Researcher: The target is an SseB protein N-terminal domain-containing protein from Methanobrevibacter, and the binder is a nanobody; each chain is numbered sequentially as shown.
Target sequence: MEINIEELKKVTLYCPTYKVDDDMNFIAFGDENNFKIAVFTTEEKYEAGYEYLKLDQQEQEYSLYTTDMELFIELAVNDDGFSGLIVNLPEDNMIVDSEKLASLK
Starting nanobody: EVQLVESGGGLVQPGGSLRLSCTASGMISLILEMGWYRQAPGNQRELAATINRRGTTTYADSVKGRFTISRDKNTVYLQMNSLKPEDTAVYYCHLDAVKSGRTLADYWGQGTQVTVSS

Predicted complex (target, then binder):
């Protein structure tokens, strides 16, 4: 059976962010032309990733931003620098590239 | 740099109509939500209406049935019908966006005055 794309779009993602001036940044790996954003599929996975990335030990403070997969599907269509998601660091460390995300539009 | 340009305010008699527009320009990766807030003299800025990326709208109770928010790409509109003196305020356009692919940012317009008086 096919994966239910509409359910996939609504999957909740837990995203660590940090404040820069008045803005909030996703945690990203890479450079402005090829970067992936760190996300988590459950609060438990987020907490494990928070500990793994040592976010409590950083100079800046991190906050949870909760959204859904559809935001990143839309981002993949609209931003050439965004190359995908890194999901559930460190345990799963799954890569979902932006071409795959864009195909779910 | 992201900018919001508002238009459509003015003076109108009670019962009249106005249509506000606001266009977002600049390097925007994704619009998450646009909306209108208003501030009357001596009051705090308050929500009037919003529309998110899925088209879901939210209205303050005081404007439901009289105001309609809509969006076309980077432009948001507020159709204001059956205007009352209580609607007199500066109306501010607001944008929640992703910029530069990874930055969650919000922006405010300069505001446009709406005055409802005979």
């Amino acid at each position: 059976m096919e994966i239910n794309i509409e359910e996939l779009k609504k999957v909740t993602l837990y995203c660590p962010t940090y404040k820069v001036d008045d803005d909030m940044n996703f945690i990203a790996f890479g450079d402005e032309n090829n970067f992936k954003i760190a996300v988590f599929t459950t609060e438990e996975k987020y907490e494990a990733g928070y500990e793994y990335l040592k976010l409590d030990q950083q100079e800046q403070e991190y906050s949870l931003y909760t959204t859904d997969m559809e935001l990143f599907i839309e981002l993949a269509v609209n931003d050439d620098g965004f190359s995908g998601l890194i999901v559930n660091l460190p345990e799963d460390n799954m890569i979902v590239d932006s071409e795959k995300l864009a195909s779910l539009k | 740099e992201v900018q919001l340009v508002e238009s459509g305010g003015g003076l109108v008699q009670p019962g009249g109509s106005l249509r506000l527009s606001c266009t977002a320009s600049g390097m925007i990766s994704l619009i998450l939500e646009m909306g209108w807030y208003r501030q009357a003299p001596g009051n705090q800025r308050e929500l009037a209406a919003t529309i998110n990326r899925r088209g879901t709208t939210t209205y303050a109770d005081s404007v439901k049935g009289r105001f309609t928010i809509s969006r076309d790409k980077n432009t948001v509109y507020l159709q204001m019908n059956s205007l009352k003196p209580e609607d007199t305020a500066v109306y501010y356009c607001h944008l929640d966006a992703v910029k530069s692919g990874r930055t969650l940012a919000d922006y405010w317009g300069q505001g446009t005055q709406v005055t409802v008086s005979s």
The structures and binding effects we discuss are all computed predictions; none has been measured. The first step pairs R53Q in CDR2 with G101Y in CDR3. So if I introduce R53Q/G101Y, does binding go down?

Modeller: Yes, it is predicted to drop sharply, so the starting design remains the working design. R53 of the binder forms salt bridges with the target's D68 and E74 and rests against its L71. G101 uses its backbone to hydrogen-bond the target's D79. With both mutations in place, the model finds no dependable position for either new residue. Glutamine is polar but uncharged, so it can't replace the salt bridges, which may be part of the problem. The pair doesn't show how much the tyrosine contributes.

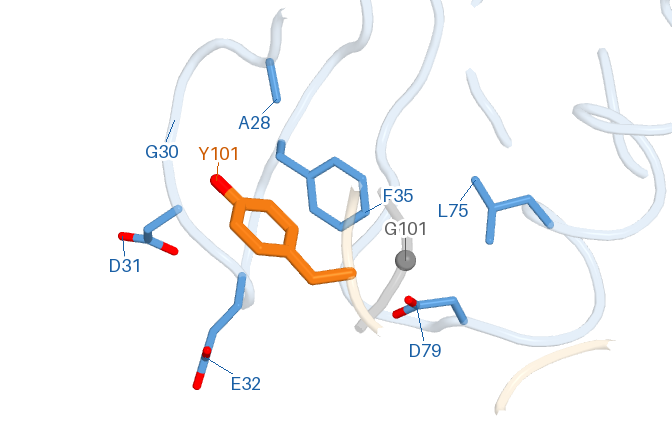
G101Y in close-up, with the old side chain in gray, the new one in orange and target residues, including F35, L75 and D79, in blue. Dashes in these pictures mark polar contacts in a single prediction; the text counts only contacts that most of the models share.

Researcher: The next step stays in CDR3 with R102L and L104R, one position losing an arginine and the other gaining one. If the R102L/L104R variant were made, would it lose grip on the target?

Modeller: Yes, its grip would be expected to loosen, though not as severely as in the first step. The working design is unchanged. R102 starts with a side-chain hydrogen bond to the target's Y18 and another to the backbone of F26. It also pairs backbone to backbone with F26 and lies against A28 and F35. L102 keeps the backbone pairing and the A28 and F35 contacts and adds I37, but both side-chain hydrogen bonds go. At 104, the leucine sits against the target's M24, F26 and Y65. R104 keeps M24 and Y65 and gains a hydrogen bond to Y65, but loses F26. A charged side chain is probably a poorer fit than leucine in such a greasy spot, though the two changes can't be separated here.

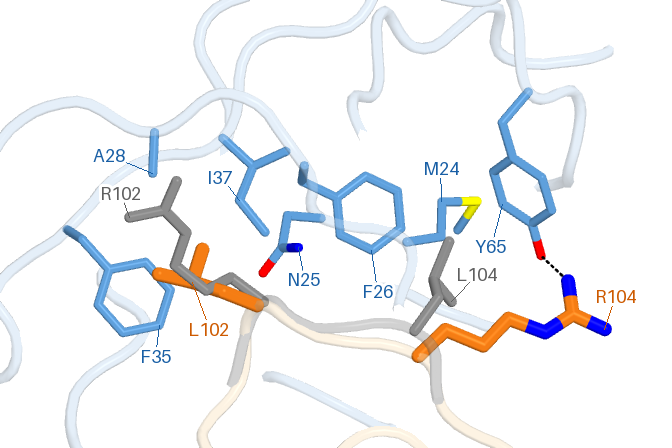
R102L and L104R beside the target's M24, F26, F35 and Y65.

Researcher: Now the same two positions with different chemistry, R102N and L104E. Could R102N/L104E cost the binder some of its grip on the target?

Modeller: Yes, the grip is predicted to loosen, and by a large margin. The working design stays as it was. The starting contacts are the ones just described: R102 reaching Y18, F26, A28 and F35, and L104 covering M24, F26 and Y65 while its backbone pairs with M24. For N102 and E104 the model gives no trustworthy placement, so there are no new contacts to compare. Glutamate puts a negative charge where leucine met mostly nonpolar side chains, a likely source of trouble. The asparagine may contribute too.

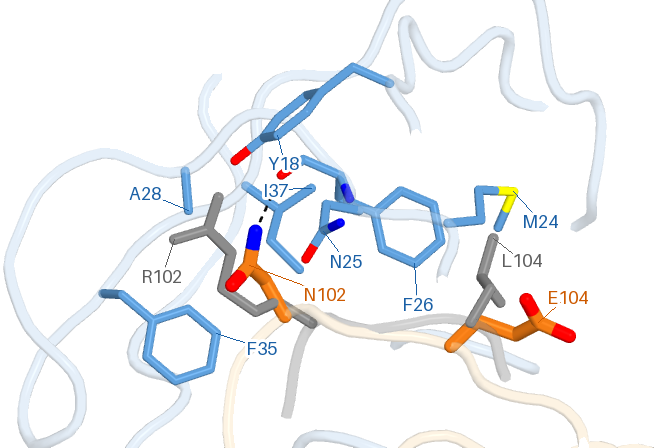
R102N and L104E, with the target's Y18, M24, F26 and F35 among the residues drawn.

Researcher: This step changes R54 in CDR2 to proline and T103 in CDR3 to glycine. Does R54P/T103G make this binder stickier to the target?

Modeller: No, it is predicted to be much less sticky, and neither mutation is kept. R54 makes salt bridges with the target's D68 and E70 and lies along E70. T103 touches D23 and hydrogen-bonds N25. Neither replacement is placed with any confidence. Proline has no charge to offer the two acids, and glycine has no side chain to reach D23 or N25, so both could plausibly hurt. The step can't divide the blame.

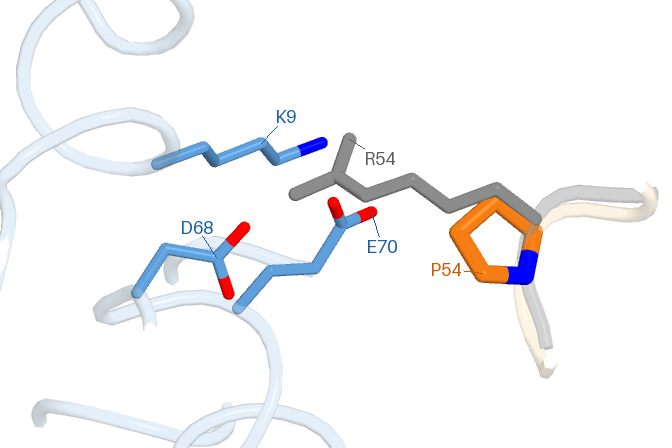
R54P near the target's K9, D68 and E70.

Researcher: Next come S29Y in CDR1 and K99T in CDR3. So if I introduce S29Y/K99T, does binding go down?

Modeller: Yes, a steep drop is predicted, and the working design stands. S29 is a small residue that hydrogen-bonds the target's D79 and sits against it. K99 forms a salt bridge with the target's D23. In the variant, the position of both residues becomes uncertain. Threonine carries no charge, so the salt bridge to D23 can't survive, and that may explain part of the loss. Whether the bulkier tyrosine also does harm is left open.

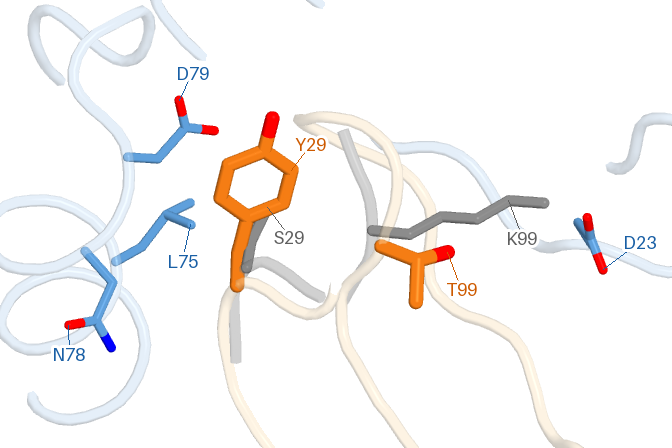
S29Y and K99T, shown with the target's D23, L75, N78 and D79.

Researcher: Back to T103, this time as isoleucine, with its CDR3 neighbor A105 becoming glycine. If the T103I/A105G variant were made, would it lose grip on the target?

Modeller: Yes, its grip is predicted to loosen, by a plain but not extreme amount. The working design doesn't change. I103 still lies against the target's D23, but the hydrogen bond T103 made to N25 is gone. Isoleucine's side chain can't hydrogen-bond, which fits that loss. Position 105 has only a slight contact with D23 before and after. Elsewhere, R102 loses its hydrogen bond to the target's Y18 and its contact with A28, so the effect spreads beyond the two mutated positions.

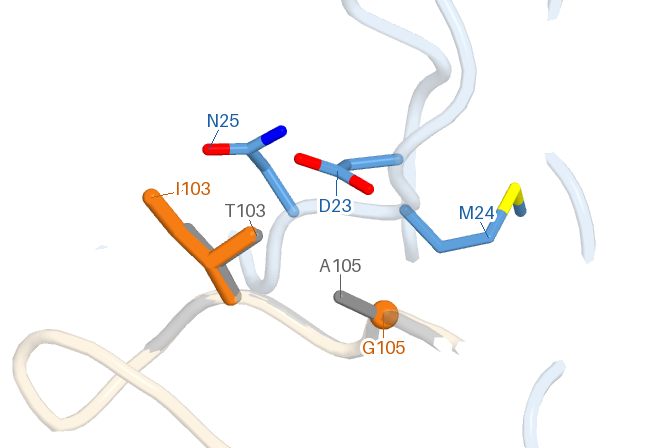
T103I and A105G beside the target's D23, M24 and N25.

Researcher: This step swaps one basic residue for another in CDR2, R54K, and enlarges a small CDR3 side chain, V98I. Could R54K/V98I cost the binder some of its grip on the target?

Modeller: No, the grip is predicted to tighten. Both mutations are carried forward, and the working design now has K54 and I98. K54 keeps the salt bridge to the target's D68 but gives up the one to E70, along with the contact there. V98 has only a slight contact with the target's L75, whereas I98 rests firmly against L71. The extra nonpolar contact from the larger side chain may outweigh the lost salt bridge, but the mutations arrive together and share the credit.

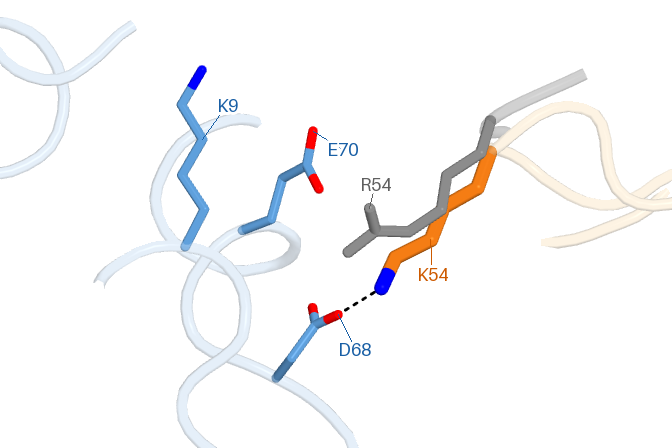
R54K, with the target's K9, D68 and E70.

Researcher: On that new background, R102 becomes methionine and T103 becomes lysine. Does R102M/T103K make this binder stickier to the target?

Modeller: No, far less sticky, according to the prediction. K54 and I98 stay, and the new pair is dropped. M102 keeps the backbone pairing with the target's F26 and its contacts with A28 and F35. It loses the arginine's side-chain hydrogen bonds to Y18 and to the backbone of F26. K103 lies against N25 but no longer hydrogen-bonds it, and it leaves D23. K54 regains a salt bridge with E70, which doesn't rescue the variant. The lost polar contacts at 102 and 103 are a reasonable explanation, with neither position singled out.

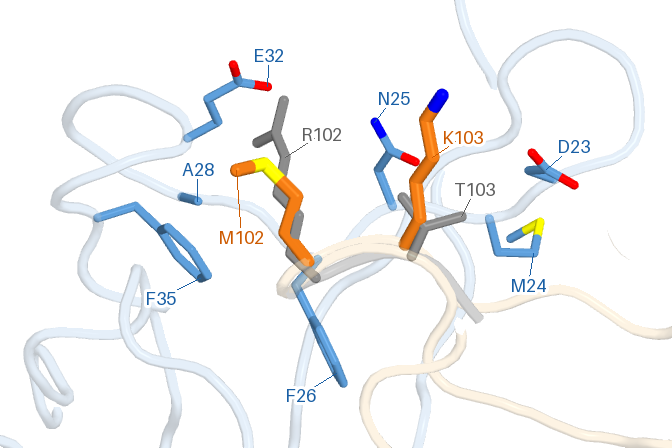
R102M and T103K near the target's D23, N25, F26 and F35.

Researcher: L32 in CDR1 now becomes tyrosine, and S100 in CDR3 becomes glutamate. So if I introduce L32Y/S100E, does binding go down?

Modeller: Yes, it is predicted to fall a long way, so the working design is kept. The contacts themselves hardly move. Y32 still sits against the target's L71, as L32 does. S100 grazes the target's D79, and E100 grazes D79 and F35. Glutamate brings a negative charge close to the negative D79, which is probably unfavorable. Even so, the contacts alone don't account for so large a loss, and the tyrosine could be involved.

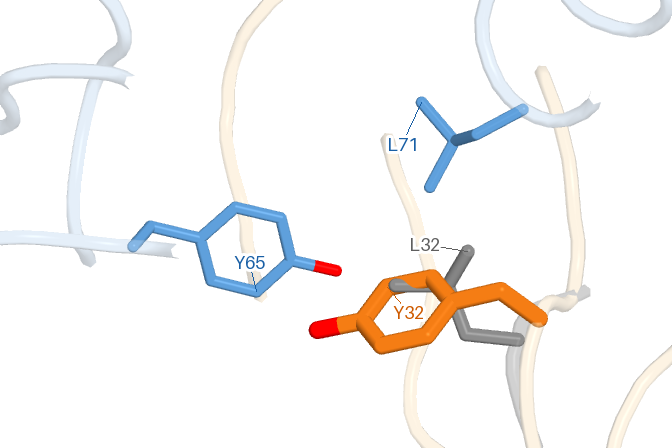
L32Y beside the target's Y65 and L71.

Researcher: Another CDR1 and CDR2 pair: L30A, which trims a side chain, and R53I, which trades charge for a greasy one. If the L30A/R53I variant were made, would it lose grip on the target?

Modeller: Yes, its grip is expected to loosen greatly. Neither mutation is kept. L30 covers the target's L71 and the side of E74, while R53 bridges D68 and E74 and also touches L71. The model can't place A30 or I53 reliably. Alanine is much smaller than leucine and would cover less of L71, so less nonpolar contact is one likely factor. Isoleucine's loss of charge may be another.

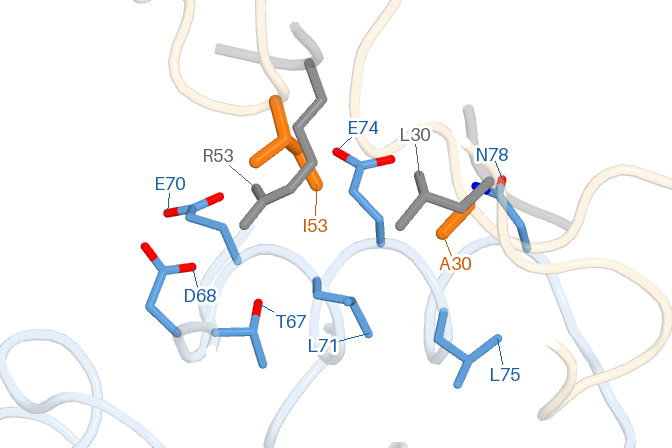
L30A and R53I, with the target's D68, L71, E74 and L75 among the residues drawn.

Researcher: Here S29 becomes lysine and S100 becomes proline, both close to the target's D79. Could S29K/S100P cost the binder some of its grip on the target?

Modeller: Yes, the predicted grip loosens, clearly but not drastically, and the working design holds its place. K29 still lies against the target's D79 but loses the hydrogen bond S29 makes to it. Despite the opposite charges, no salt bridge appears. P100 only skims E32 and D79, much as S100 skims D79. The missing hydrogen bond fits the weaker prediction, though the proline can't be ruled out.

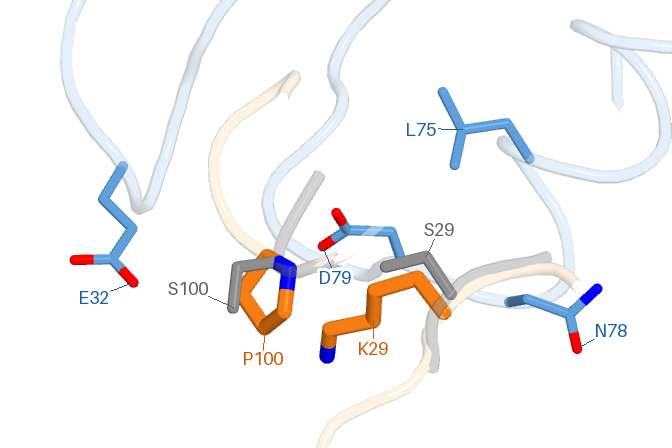
S29K and S100P around the target's E32, N78 and D79.

Researcher: R53 comes up again, now as phenylalanine, alongside S100N. Does R53F/S100N make this binder stickier to the target?

Modeller: Yes, stickier, by prediction. Both mutations are carried forward, so the working design now has F53, K54, I98 and N100. R53's salt bridges with the target's D68 and E74 disappear. In exchange, F53 spreads over E70, L71 and E74. K54 now also touches E70, while L30 loses its contact with L71. N100 makes only slight contact with F35 and D79. The large aromatic ring probably suits L71 and its surroundings well enough to offset the lost charge pairs. Asparagine's share of the gain is unknown.

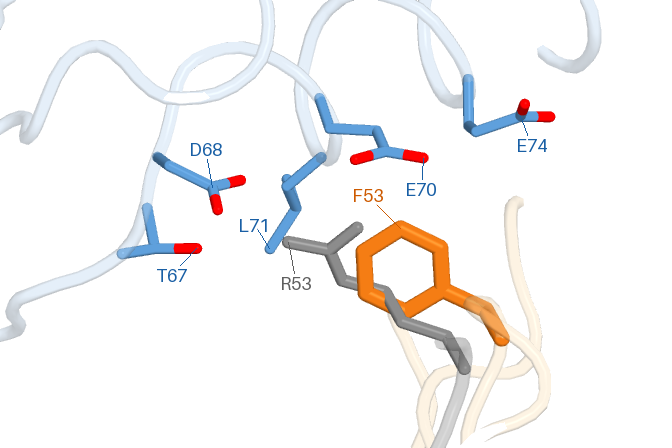
R53F over the target's D68, E70, L71 and E74.

Researcher: Next, S29 becomes glutamine and A105 becomes tyrosine. So if I introduce S29Q/A105Y, does binding go down?

Modeller: Yes, a large drop is predicted, and the working design is unchanged. S29 holds the target's D79 with a hydrogen bond and close contact, while A105 just brushes D23. Once both are mutated, neither can be located with confidence. Both new side chains are much larger than the ones they replace, so crowding is possible, but nothing in the prediction shows it directly.

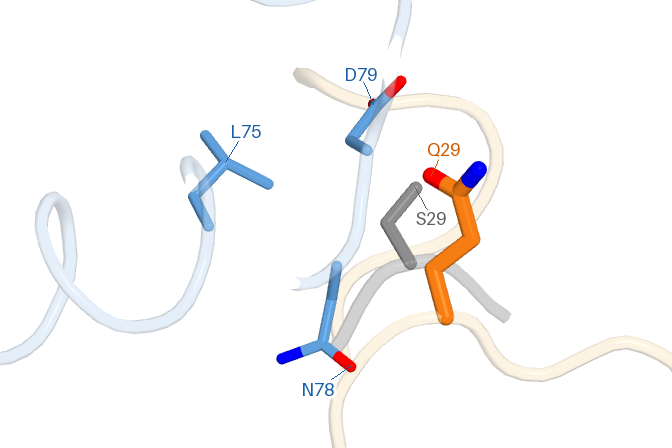
S29Q near the target's L75, N78 and D79.

Researcher: Now L32F in CDR1 with N100D in CDR3. If the L32F/N100D variant were made, would it lose grip on the target?

Modeller: Yes, its grip would loosen considerably, the model predicts. The working design keeps L32 and N100. L32 sits against the target's L71, and N100 lightly touches F35 and D79. The variant has no well-defined pose, so neither contact can be followed. Aspartate would add a negative charge near the target's own D79, a plausible cause of trouble, though the phenylalanine may matter as much.

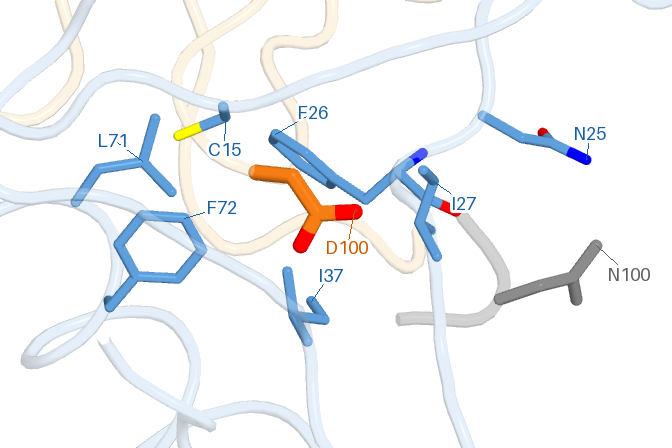
N100D, laid onto the earlier design's pose, with the target's N25, F26, I37 and L71 among the residues drawn.

Researcher: S29Q returns, this time with I98V, which restores the starting residue at 98. Could S29Q/I98V cost the binder some of its grip on the target?

Modeller: Yes, the grip is predicted to loosen markedly, so S29 and I98 both stay. Here the pose can be read. Q29 remains against the target's D79 but without the hydrogen bond. V98 slips back to a slight contact with L75, where I98 covers both L71 and L75. Valine is smaller, so it likely buries less nonpolar surface. Both positions lose something, and the step can't say which loss counts for more.

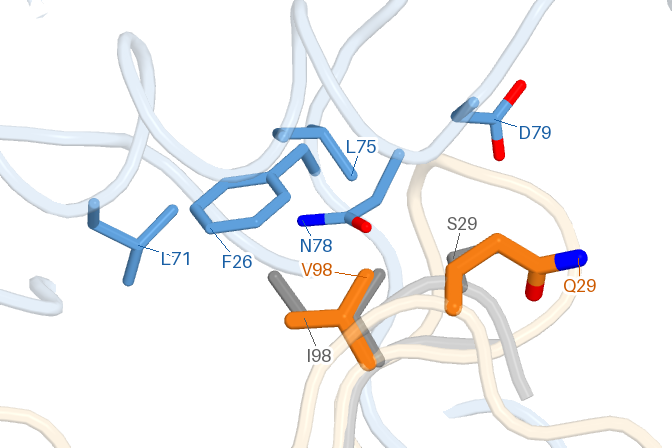
S29Q and I98V, with the target's L71, L75 and D79 among the residues drawn.

Researcher: L104 is next, cut down to glycine, with A105 again becoming tyrosine. Does L104G/A105Y make this binder stickier to the target?

Modeller: No, much less sticky, if the prediction holds. The working design remains. L104 pairs its backbone with the target's M24 and covers M24, F26 and Y65 with its side chain, while A105 has only a slight contact with D23. Neither G104 nor Y105 gets a position worth trusting. Glycine has no side chain to cover those three residues, which probably hurts. Y105 is a possible contributor as well.

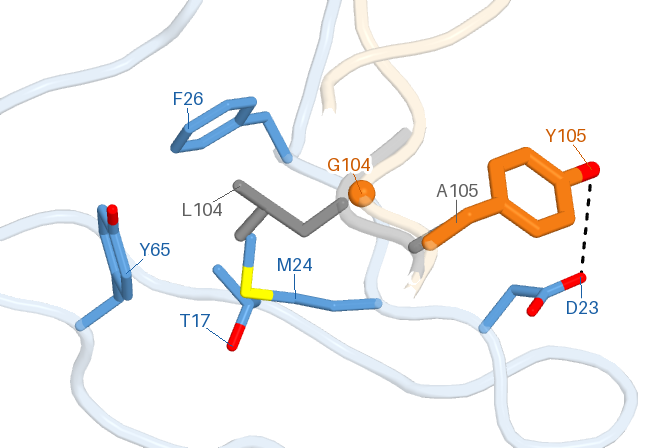
L104G and A105Y beside the target's D23, M24, F26 and Y65.

Researcher: L104 can also go larger, to phenylalanine, and this step joins that with G101N. So if I introduce G101N/L104F, does binding go down?

Modeller: Yes, it is predicted to drop heavily, and neither mutation is adopted. F104 keeps everything L104 has: the backbone pairing with the target's M24 and the contacts with M24, F26 and Y65. The larger shift is around 101. G101's backbone hydrogen bond to D79 is replaced by N101 hydrogen-bonding D80 and lying against L75, N78 and F82. S29 loses its hold on D79 and bonds N78 through its backbone instead. T103 gains contact with N25, and R102 loses A28. Losing the polar contacts to D79 may outweigh the new ones, but F104 isn't cleared of blame.

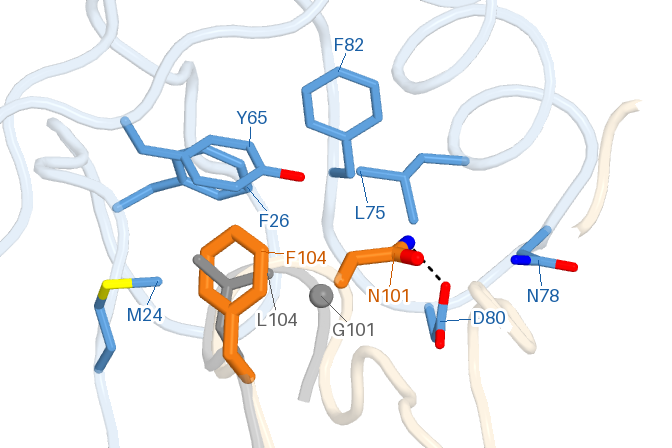
G101N and L104F, with the target's M24, Y65, N78 and D80 among the residues drawn.

Researcher: R102L returns on the current background, now with L32I in CDR1. If the L32I/R102L variant were made, would it lose grip on the target?

Modeller: No, its predicted grip stays about the same. With no gain to keep, the working design retains L32 and R102. I32 rests against the target's L71 just as L32 does. In the current design, R102 no longer bonds Y18 or uses its side chain to bond F26's backbone. It has the backbone pairing with F26 and contacts with F26, A28 and F35. L102 keeps that pairing and F35, swaps F26 and A28 for N25, and L30 regains L71. Isoleucine and leucine are similar in size and greasiness, which fits the small effect at 32.

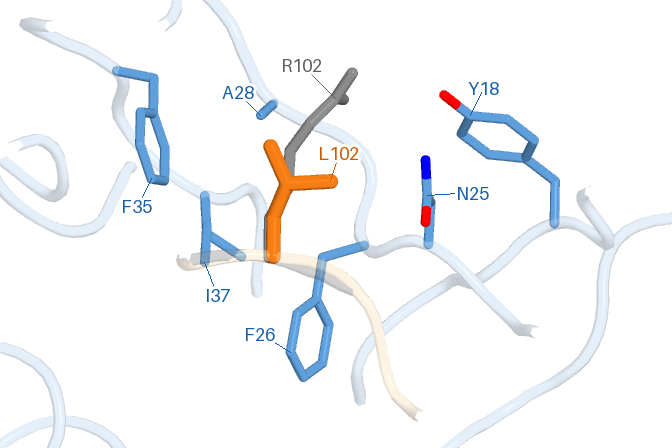
R102L beside the target's Y18, F26, A28 and F35.

Researcher: This step puts histidine at two positions, S29H in CDR1 and A105H in CDR3. Could S29H/A105H cost the binder some of its grip on the target?

Modeller: Yes, the grip loosens a great deal in the prediction, and the working design stays. That isn't what the contacts suggest. H29 keeps both the hydrogen bond to the target's D79 and the contact with it. H105 gains a hydrogen bond to D23, another to the backbone of D22, and contact with D22. R102 regains its hydrogen bond to Y18. The one listed loss is I98's contact with L71. That may matter, but it doesn't convincingly explain so large a fall.

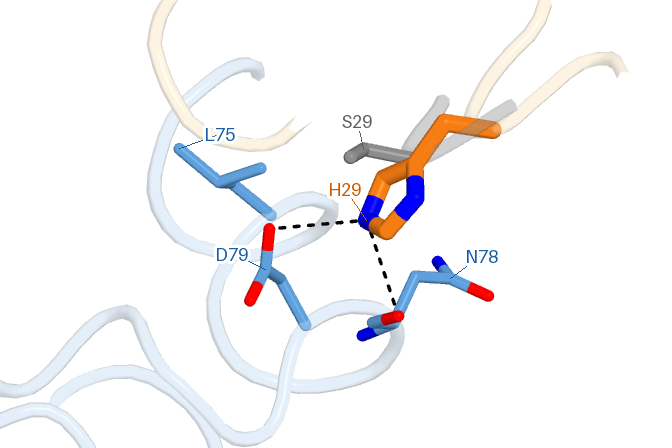
S29H near the target's L75, N78 and D79.

Researcher: Which design comes out best overall, and how does it differ from the start?

Modeller: It is the working design carrying R53F, R54K, V98I and S100N. It is predicted to bind far better than the starting design, with a confidently placed interface.
Final nanobody: EVQLVESGGGLVQPGGSLRLSCTASGMISLILEMGWYRQAPGNQRELAATINFKGTTTYADSVKGRFTISRDKNTVYLQMNSLKPEDTAVYYCHLDAIKNGRTLADYWGQGTQVTVSS

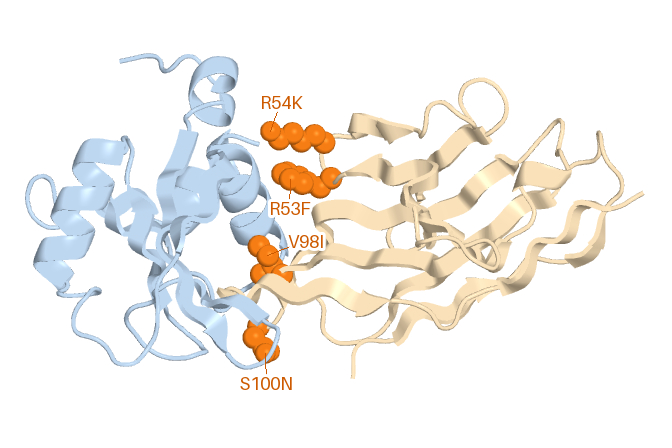
The whole final complex, with the target in pale blue, the binder in pale orange and the changed side chains as orange spheres.

Researcher: What does this target want from a binder?

Modeller: The predictions favor a greasy center with polar and charged contacts around it. The center is the target's L71 and L75, covered by binder positions 30, 32, 53 and 98. Leucine serves at 30 and 32, and isoleucine seems tolerated at 32. Phenylalanine at 53 and isoleucine at 98 belong to the gains, though each arrived with a partner. Greasiness alone may not be enough at 53, since isoleucine there fails alongside L30A.

Around that center, the target is acidic. K54 meets D68 and K99 meets D23, so a basic side chain looks right at both. At 29, a small serine that hydrogen-bonds D79 is favored over tyrosine, lysine, glutamine and histidine, although all four were tried with partners. G101 also holds D79, through its backbone, and both replacements tried there come with heavy predicted losses.

Along the target's strand, the backbones of 102 and 104 pair with F26 and M24. Leucine is the best choice seen at 104, where arginine, glutamate, glycine and phenylalanine all sit in weaker variants. Position 102 is more forgiving, since leucine there is roughly neutral in the later background. Threonine at 103 is worth keeping for its contacts with D23 and N25.

What to avoid, with the same caution about paired mutations, is added negative charge at 100 near D79, a lost charge at 99, and replacements for the small alanine at 105. More contacts don't guarantee a better prediction either, as the double histidine variant shows.